The target is a bacterial methylated-DNA--protein-cysteine methyltransferase.

Target sequence: MFVVDSLIGPLGVSVVEDTVVGVRFGVRPGPAGTHPAAQELAAYFAGELTEFAVPVEMPGGSEFERAVWAEIAKIPYGEMITYGAIATALGDPGAARAVGTACNHNPVPVIVPCHRVVGAGGKMVGFGGGLDRKRKLLELEARVALTRSWG

Starting minibinder sequence: SIEELERKFKRRENGMRTLANFIEWLAANGSDDADRERLRRLRRMYRRARRKHRRFERRLARAARQ

Predicted starting complex, target first:
Amino acid sequence: MFVVDSLIGPLGVSVVEDTVVGVRFGVRPGPAGTHPAAQELAAYFAGELTEFAVPVEMPGGSEFERAVWAEIAKIPYGEMITYGAIATALGDPGAARAVGTACNHNPVPVIVPCHRVVGAGGKMVGFGGGLDRKRKLLELEARVALTRSWG
Amino acid sequence: SIEELERKFKRRENGMRTLANFIEWLAANGSDDADRERLRRLRRMYRRARRKHRRFERRLARAARQ
Repeated sequence: MFVVDSLIGPLGVSVVEDTVVGVRFGVRPGPAGTHPAAQELAAYFAGELTEFAVPVEMPGGSEFERAVWAEIAKIPYGEMITYGAIATALGDPGAARAVGTACNHNPVPVIVPCHRVVGAGGKMVGFGGGLDRKRKLLELEARVALTRSWG
Repeated sequence: SIEELERKFKRRENGMRTLANFIEWLAANGSDDADRERLRRLRRMYRRARRKHRRFERRLARAARQ
């Protein structure tokens, strides 16, 4: 595991060979990594990267959770969708609460963008990093998306 | 070219929509004085972007006619 400093605090990144398998919030300071994920995360927080190219593998999770995480991975930079929209996309429109729980269990947050999932009317249900980190991620993406659109 | 203007128009709409969505989220989830101040700044930013976009829309409409 290596550490990436960020505007949302230090992130612990776990890898198996070339593949990212975990990101954790609020870790102790630690050694910087040389893995490409360290460079991509730094670029993301600098507002310079909108799509991650590093390989990701999501360890564990139920079949439902894996399906949710696959839908989350499709959400474009700067966009938000609702828990209900994900539930509908999975063919189970009544499952919005379960989608929120799956978002909270995302083992690779930031890179797999569960922060882009929100409740109807903007209510937060699932984000393991807390409301403040979610706000900072969404604000970063909104500001960068606007800046890039003008120019 | 008209095609370049149309692509720029769509990009600007997308960026404005992104900011509007975040403003709505923050309004629903923000609770302290710092969040109210963030909302005021973001709403001003959105209004400026909207004015520029409306001017651009008129430019695109003129270019599309001739």

All the structures and outcomes here are computed predictions, not laboratory measurements.

Q: What does p.Asp35Ala do to the starting binder?

A: Computed binding stays about level. Asp35, in the binder's second helix, only grazes the target's Arg135, and alanine makes no lasting contact. Binder Ala49 picks up a contact with target Leu146, but the starting design remains the current lead.

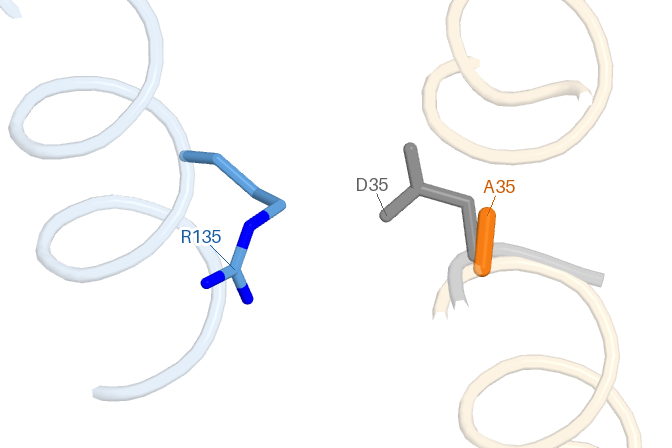
Binder mutation p.Asp35Ala near target Arg135, with the old side chain in gray, the new one in orange and target residues in blue. Here and below, any dashes link polar atoms that lie close in one sampled model; a bond that most other predictions lack is treated as absent in the text.

Q: What about serine at the same position, p.Asp35Ser?

A: The calculation again shows no real preference. Serine keeps some polarity but, like alanine, fails to engage target Arg135. Together these rounds suggest that the acid contributes little in the starting design. Neither mutation is kept.

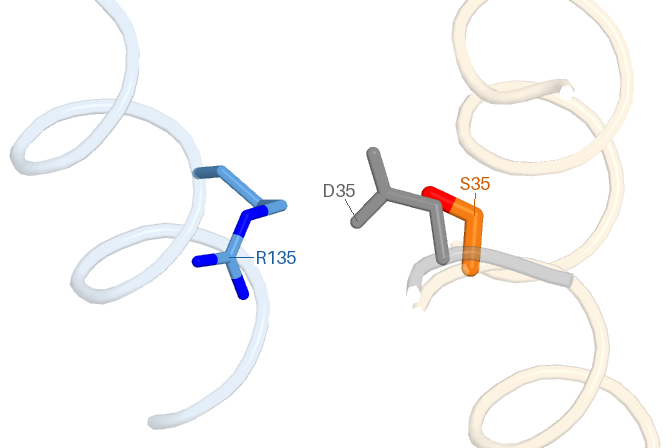
Binder mutation p.Asp35Ser, shown with target Arg135.

Q: How does p.Arg11Ser fare?

A: It leaves predicted binding essentially unchanged. This position in the binder's first helix just brushes target Ser149 with either side chain, so arginine's length and charge seem dispensable here. The current lead stands.

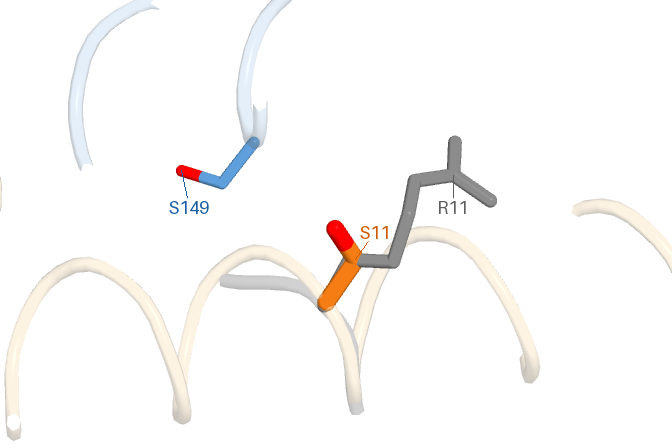
Binder mutation p.Arg11Ser, shown with target Ser149.

Q: What happens with p.Arg38His?

A: The mutation is predicted to destabilize the complex. Arg38, in the binder's second helix, lies against target Arg135, putting positive charges close together. Histidine might be expected to ease that repulsion, but the model cannot place it reliably, so the contacts offer no firm explanation. Arg38 stays.

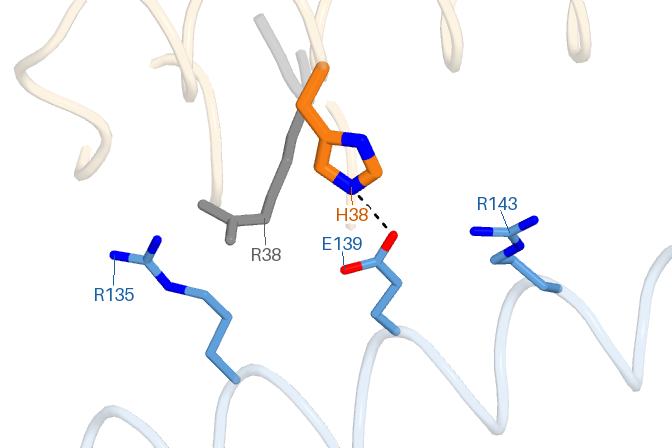
Binder mutation p.Arg38His, shown with target Arg135, Glu139 and Arg143.

Q: What is the effect of p.Leu42Asn?

A: Computed binding goes up sharply. Leu42, in the binder's second helix, has no persistent partner on the target. Asparagine rests against target Glu139 and hydrogen-bonds to both it and Arg143. An amide can donate and accept hydrogen bonds, which probably suits this oppositely charged pair far better than a hydrocarbon does.

Other contacts shift too. Binder Leu19 meets target Ala142, binder Asp35 settles against target Arg135, and binder Arg38 against target Glu139, while binder Met16 loses touch with target Trp150. The p.Leu42Asn design becomes the current lead.

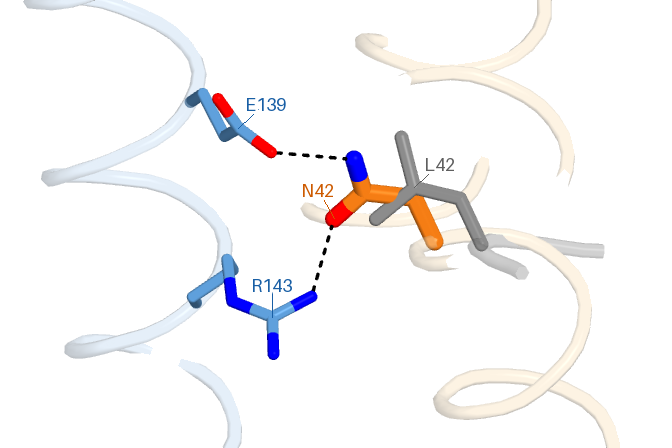
Binder mutation p.Leu42Asn, shown with target Glu139 and Arg143.

Q: With Asn42 in place, how does p.Arg38His perform?

A: It is disfavored by the calculation once more. In the current lead, binder Arg38 is still near target Arg135 but forms a salt bridge with target Glu139. Histidine leans on Arg135 and hydrogen-bonds to it, giving up Glu139. Binder Phe22 also gains Arg135, while binder Leu19 and Asp35 lose target contacts.

The lost salt bridge may matter, but histidine also fares worse in the starting design, which lacks that bridge. Arginine's reach may be the more general advantage, and it is retained.

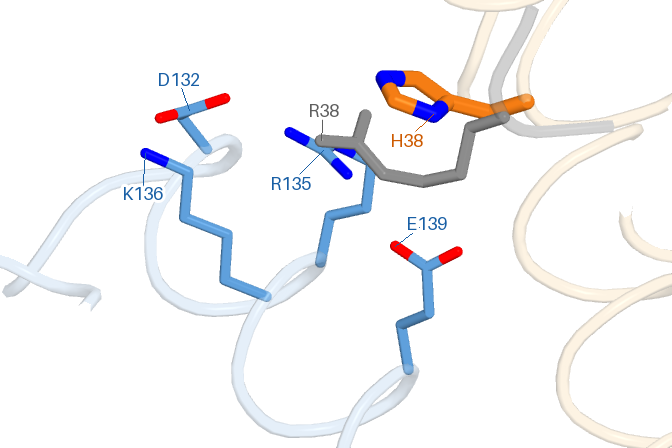
Binder mutation p.Arg38His, shown with target Asp132, Arg135, Lys136 and Glu139.

Q: What comes of p.Arg41Lys?

A: This swap is predicted to diminish binding. Arg41, in the binder's second helix, forms a salt bridge with target Glu139 while sitting near the positive target Arg143. Lysine loses the bridge but stays near the like charge. Arginine's longer side chain and broad guanidinium group probably reach the acid more easily, so charge alone seems insufficient. The current lead keeps Arg41.

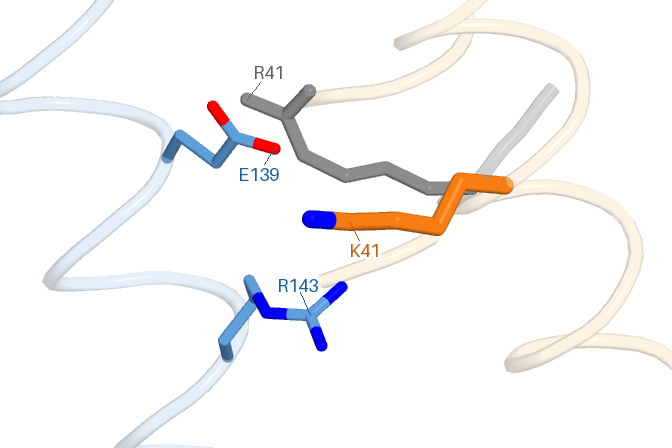
Binder mutation p.Arg41Lys, shown with target Glu139 and Arg143.

Q: How does the complex respond to p.Leu19Arg?

A: Computed binding goes down steeply. Leu19, in the binder's first helix, nestles against Ala142 and Leu146 on a target helix. The prediction finds no dependable arrangement for arginine. Plausibly, a long, charged side chain fits poorly on this nonpolar patch, especially with target Arg143 nearby. The mutation is dropped.

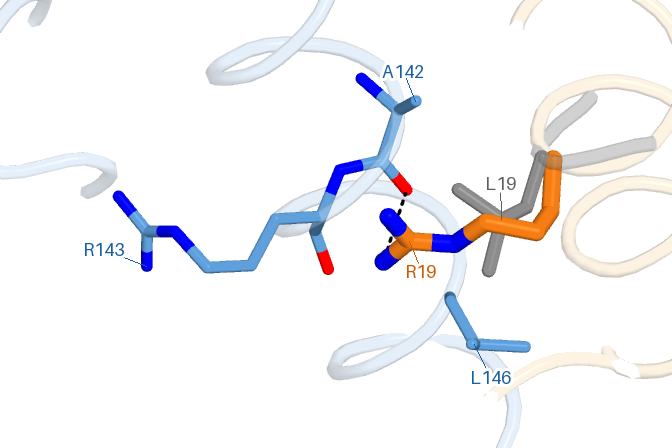
Binder mutation p.Leu19Arg, shown with target Ala142, Arg143 and Leu146.

Q: And p.Arg12Ser?

A: The calculation strongly disfavors it. Arg12, in the binder's first helix, lies against target Trp150, whose aromatic ring is a natural partner for a long, positive side chain. Serine loses that contact and only skims target Ser149. Binder Leu19 and Asp35 also come away from the target.

New contacts from binder Arg17, Thr18 and Asn21 to target Glu79, Gly78 and Met80, respectively, evidently do not compensate. Arg12 stays: unlike its neighbor Arg11, it seems to anchor this end of the interface.

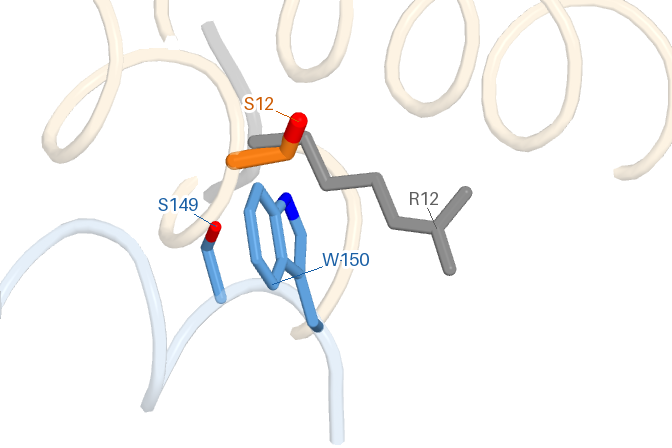
Binder mutation p.Arg12Ser, shown with target Ser149 and Trp150.

Q: What does p.Lys52Asp do?

A: It is predicted to stabilize the complex. Lys52, in the binder's second helix, rests against target Trp150, whereas aspartate hydrogen-bonds to it, possibly through the ring NH. Binder Met16 also regains its contact with Trp150, although binder Leu19 loses target Leu146. The directed bond and the restored packing may both help. The current lead now carries p.Leu42Asn/p.Lys52Asp.

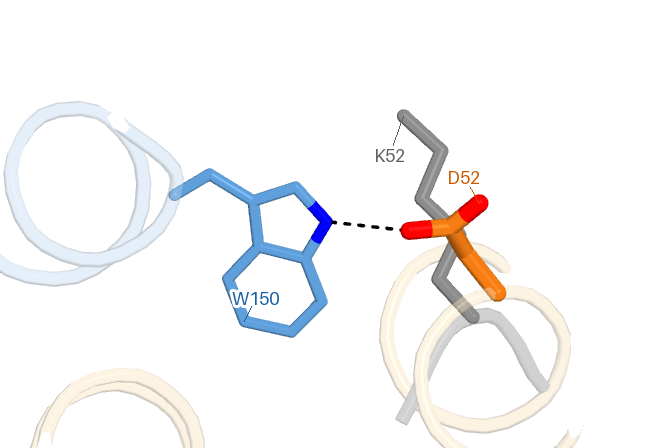
Binder mutation p.Lys52Asp, shown with target Trp150.

Q: Where does p.Asn29Tyr leave the design?

A: Predicted binding holds roughly steady. Asn29, at the end of the binder's first helix, hydrogen-bonds to the backbone of target loop residues Gly122 and Met124 and touches Lys123 and Met124. Tyrosine simply lies against Gly122. Its ring may make up for the missing bonds, or those bonds may be worth little. The current lead keeps Asn29.

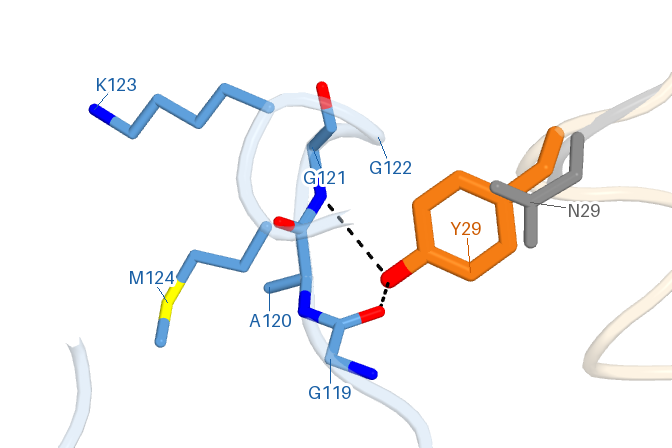
Binder mutation p.Asn29Tyr, shown with target residues Gly119 through Met124.

Q: What follows from p.Met16Leu?

A: The calculation treats the two about equally. Methionine and leucine at this position in the binder's first helix both contact target Leu146 and Trp150, so either nonpolar side chain appears adequate. Farther along, binder Trp25 gains target Leu131 and binder Asn29 gains a backbone hydrogen bond with target Arg135, without net benefit. Met16 remains.

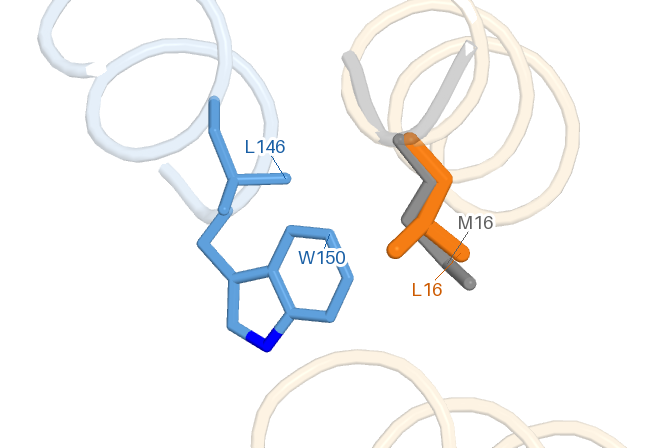
Binder mutation p.Met16Leu, shown with target Leu146 and Trp150.

Q: How does p.Thr18Ala compare?

A: It is predicted neither to boost nor to diminish binding appreciably. Thr18, in the binder's first helix, fits against target Gly78, Ala142 and Ala145, and alanine keeps only Gly78. Binder Asn21, Phe22 and Trp25 gain contacts while binder Leu19, Asn29 and Asp35 lose some, so small adjustments may absorb the change. The mutation is not carried forward.

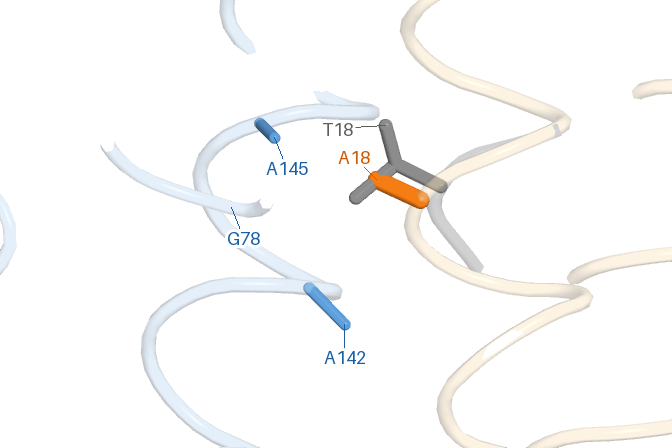
Binder mutation p.Thr18Ala, shown with target Gly78, Ala142 and Ala145.

Q: What does the model make of p.Arg65Ala?

A: Computed binding hardly moves. Position 65 is at the far end of the binder's second helix, and neither side chain engages the target. Contacts shuffle around binder Trp25 and Asn29, with no evident link to this distant mutation. The current lead is unchanged.

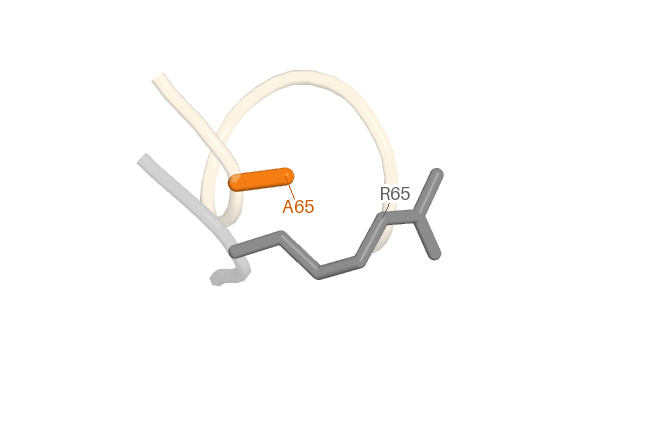
Binder mutation p.Arg65Ala, with no target residue near enough to draw.

Q: What happens with p.Arg54Gln?

A: The predicted stability of the complex is much the same. Arginine and glutamine here in the binder's second helix both stay clear of the target, which likely explains why removing the charge matters little. Binder Asn29 no longer rests against target Met124, at no apparent cost. Arg54 is kept.

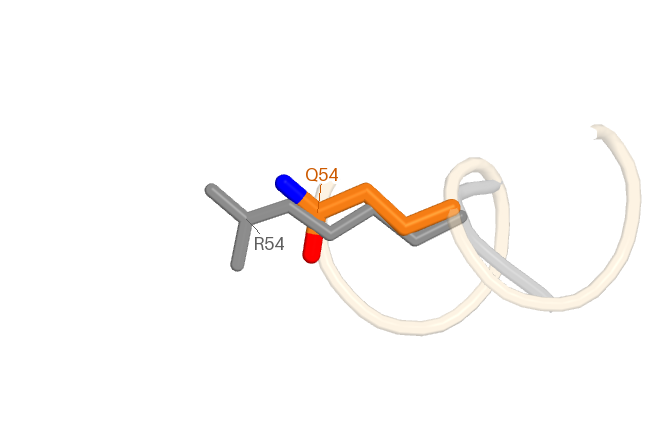
Binder mutation p.Arg54Gln, with no target residue in drawing range.

Q: How does p.Thr18Ser turn out?

A: It is neither favored nor disfavored by the calculation. Serine trades threonine's snug contacts with target Gly78, Ala142 and Ala145 for a hydrogen bond to the Gly78 backbone. Binder Trp25 gains target Leu131, and binder Asn29 loses some packing against the target loop. Since alanine is tolerated too, neither threonine's methyl nor its hydroxyl seems essential. Thr18 stays.

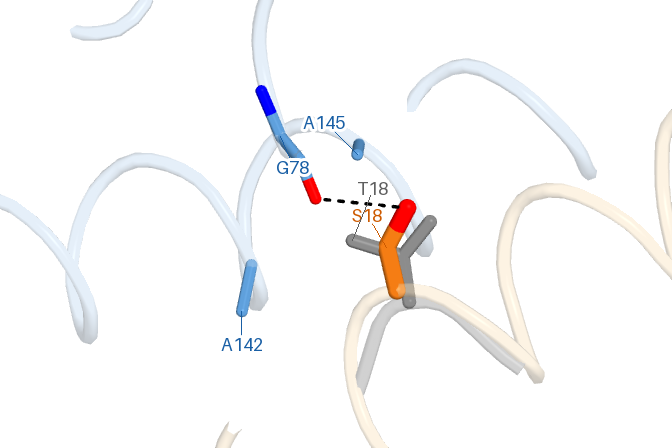
Binder mutation p.Thr18Ser, shown with target Gly78, Ala142 and Ala145.

The best design overall carries p.Leu42Asn/p.Lys52Asp. It is predicted to bind far better than the starting design, with a confidently modelled interface.

Final sequence: SIEELERKFKRRENGMRTLANFIEWLAANGSDDADRERLRRNRRMYRRARRDHRRFERRLARAARQ

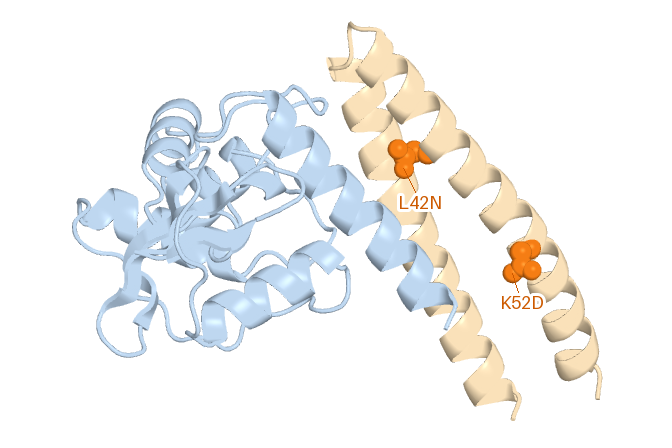
The final complex, with the target in pale blue, the binder in pale orange and the side chains of p.Leu42Asn/p.Lys52Asp as orange spheres.

So what does this target want from a binder? At its Glu139 and Arg143, the predictions favor polar partners: asparagine at binder position 42 to hydrogen-bond to both, and arginines at 38 and 41 to reach the acid. Around target Trp150, they favor arginine at binder position 12, a hydrogen-bonding aspartate at 52 and a nonpolar methionine or leucine at 16. Leucine at binder position 19 suits the nonpolar surface by target Ala142.

Binder Phe22 covers target Leu138, Glu139 and Ala142, while binder Trp25 fits among target Met80, Val118, Arg135, Leu138 and the Gly122 loop. Binder Met45, Ala49 and His53 line the target stretch from Arg143 to Trp150. None of these is mutated, so their importance is inferred from contacts alone.

The calculations tolerate the substitutions tried at binder positions 11, 18, 29, 54 and 65. The same goes for 35, though it is tested only in the starting design, and Asp35 forms a salt bridge with target Arg135 in the final one. The predictions argue against histidine at binder position 38, lysine at 41 and leucine at 42, and strongly against putting arginine at 19 or shortening Arg12 to serine.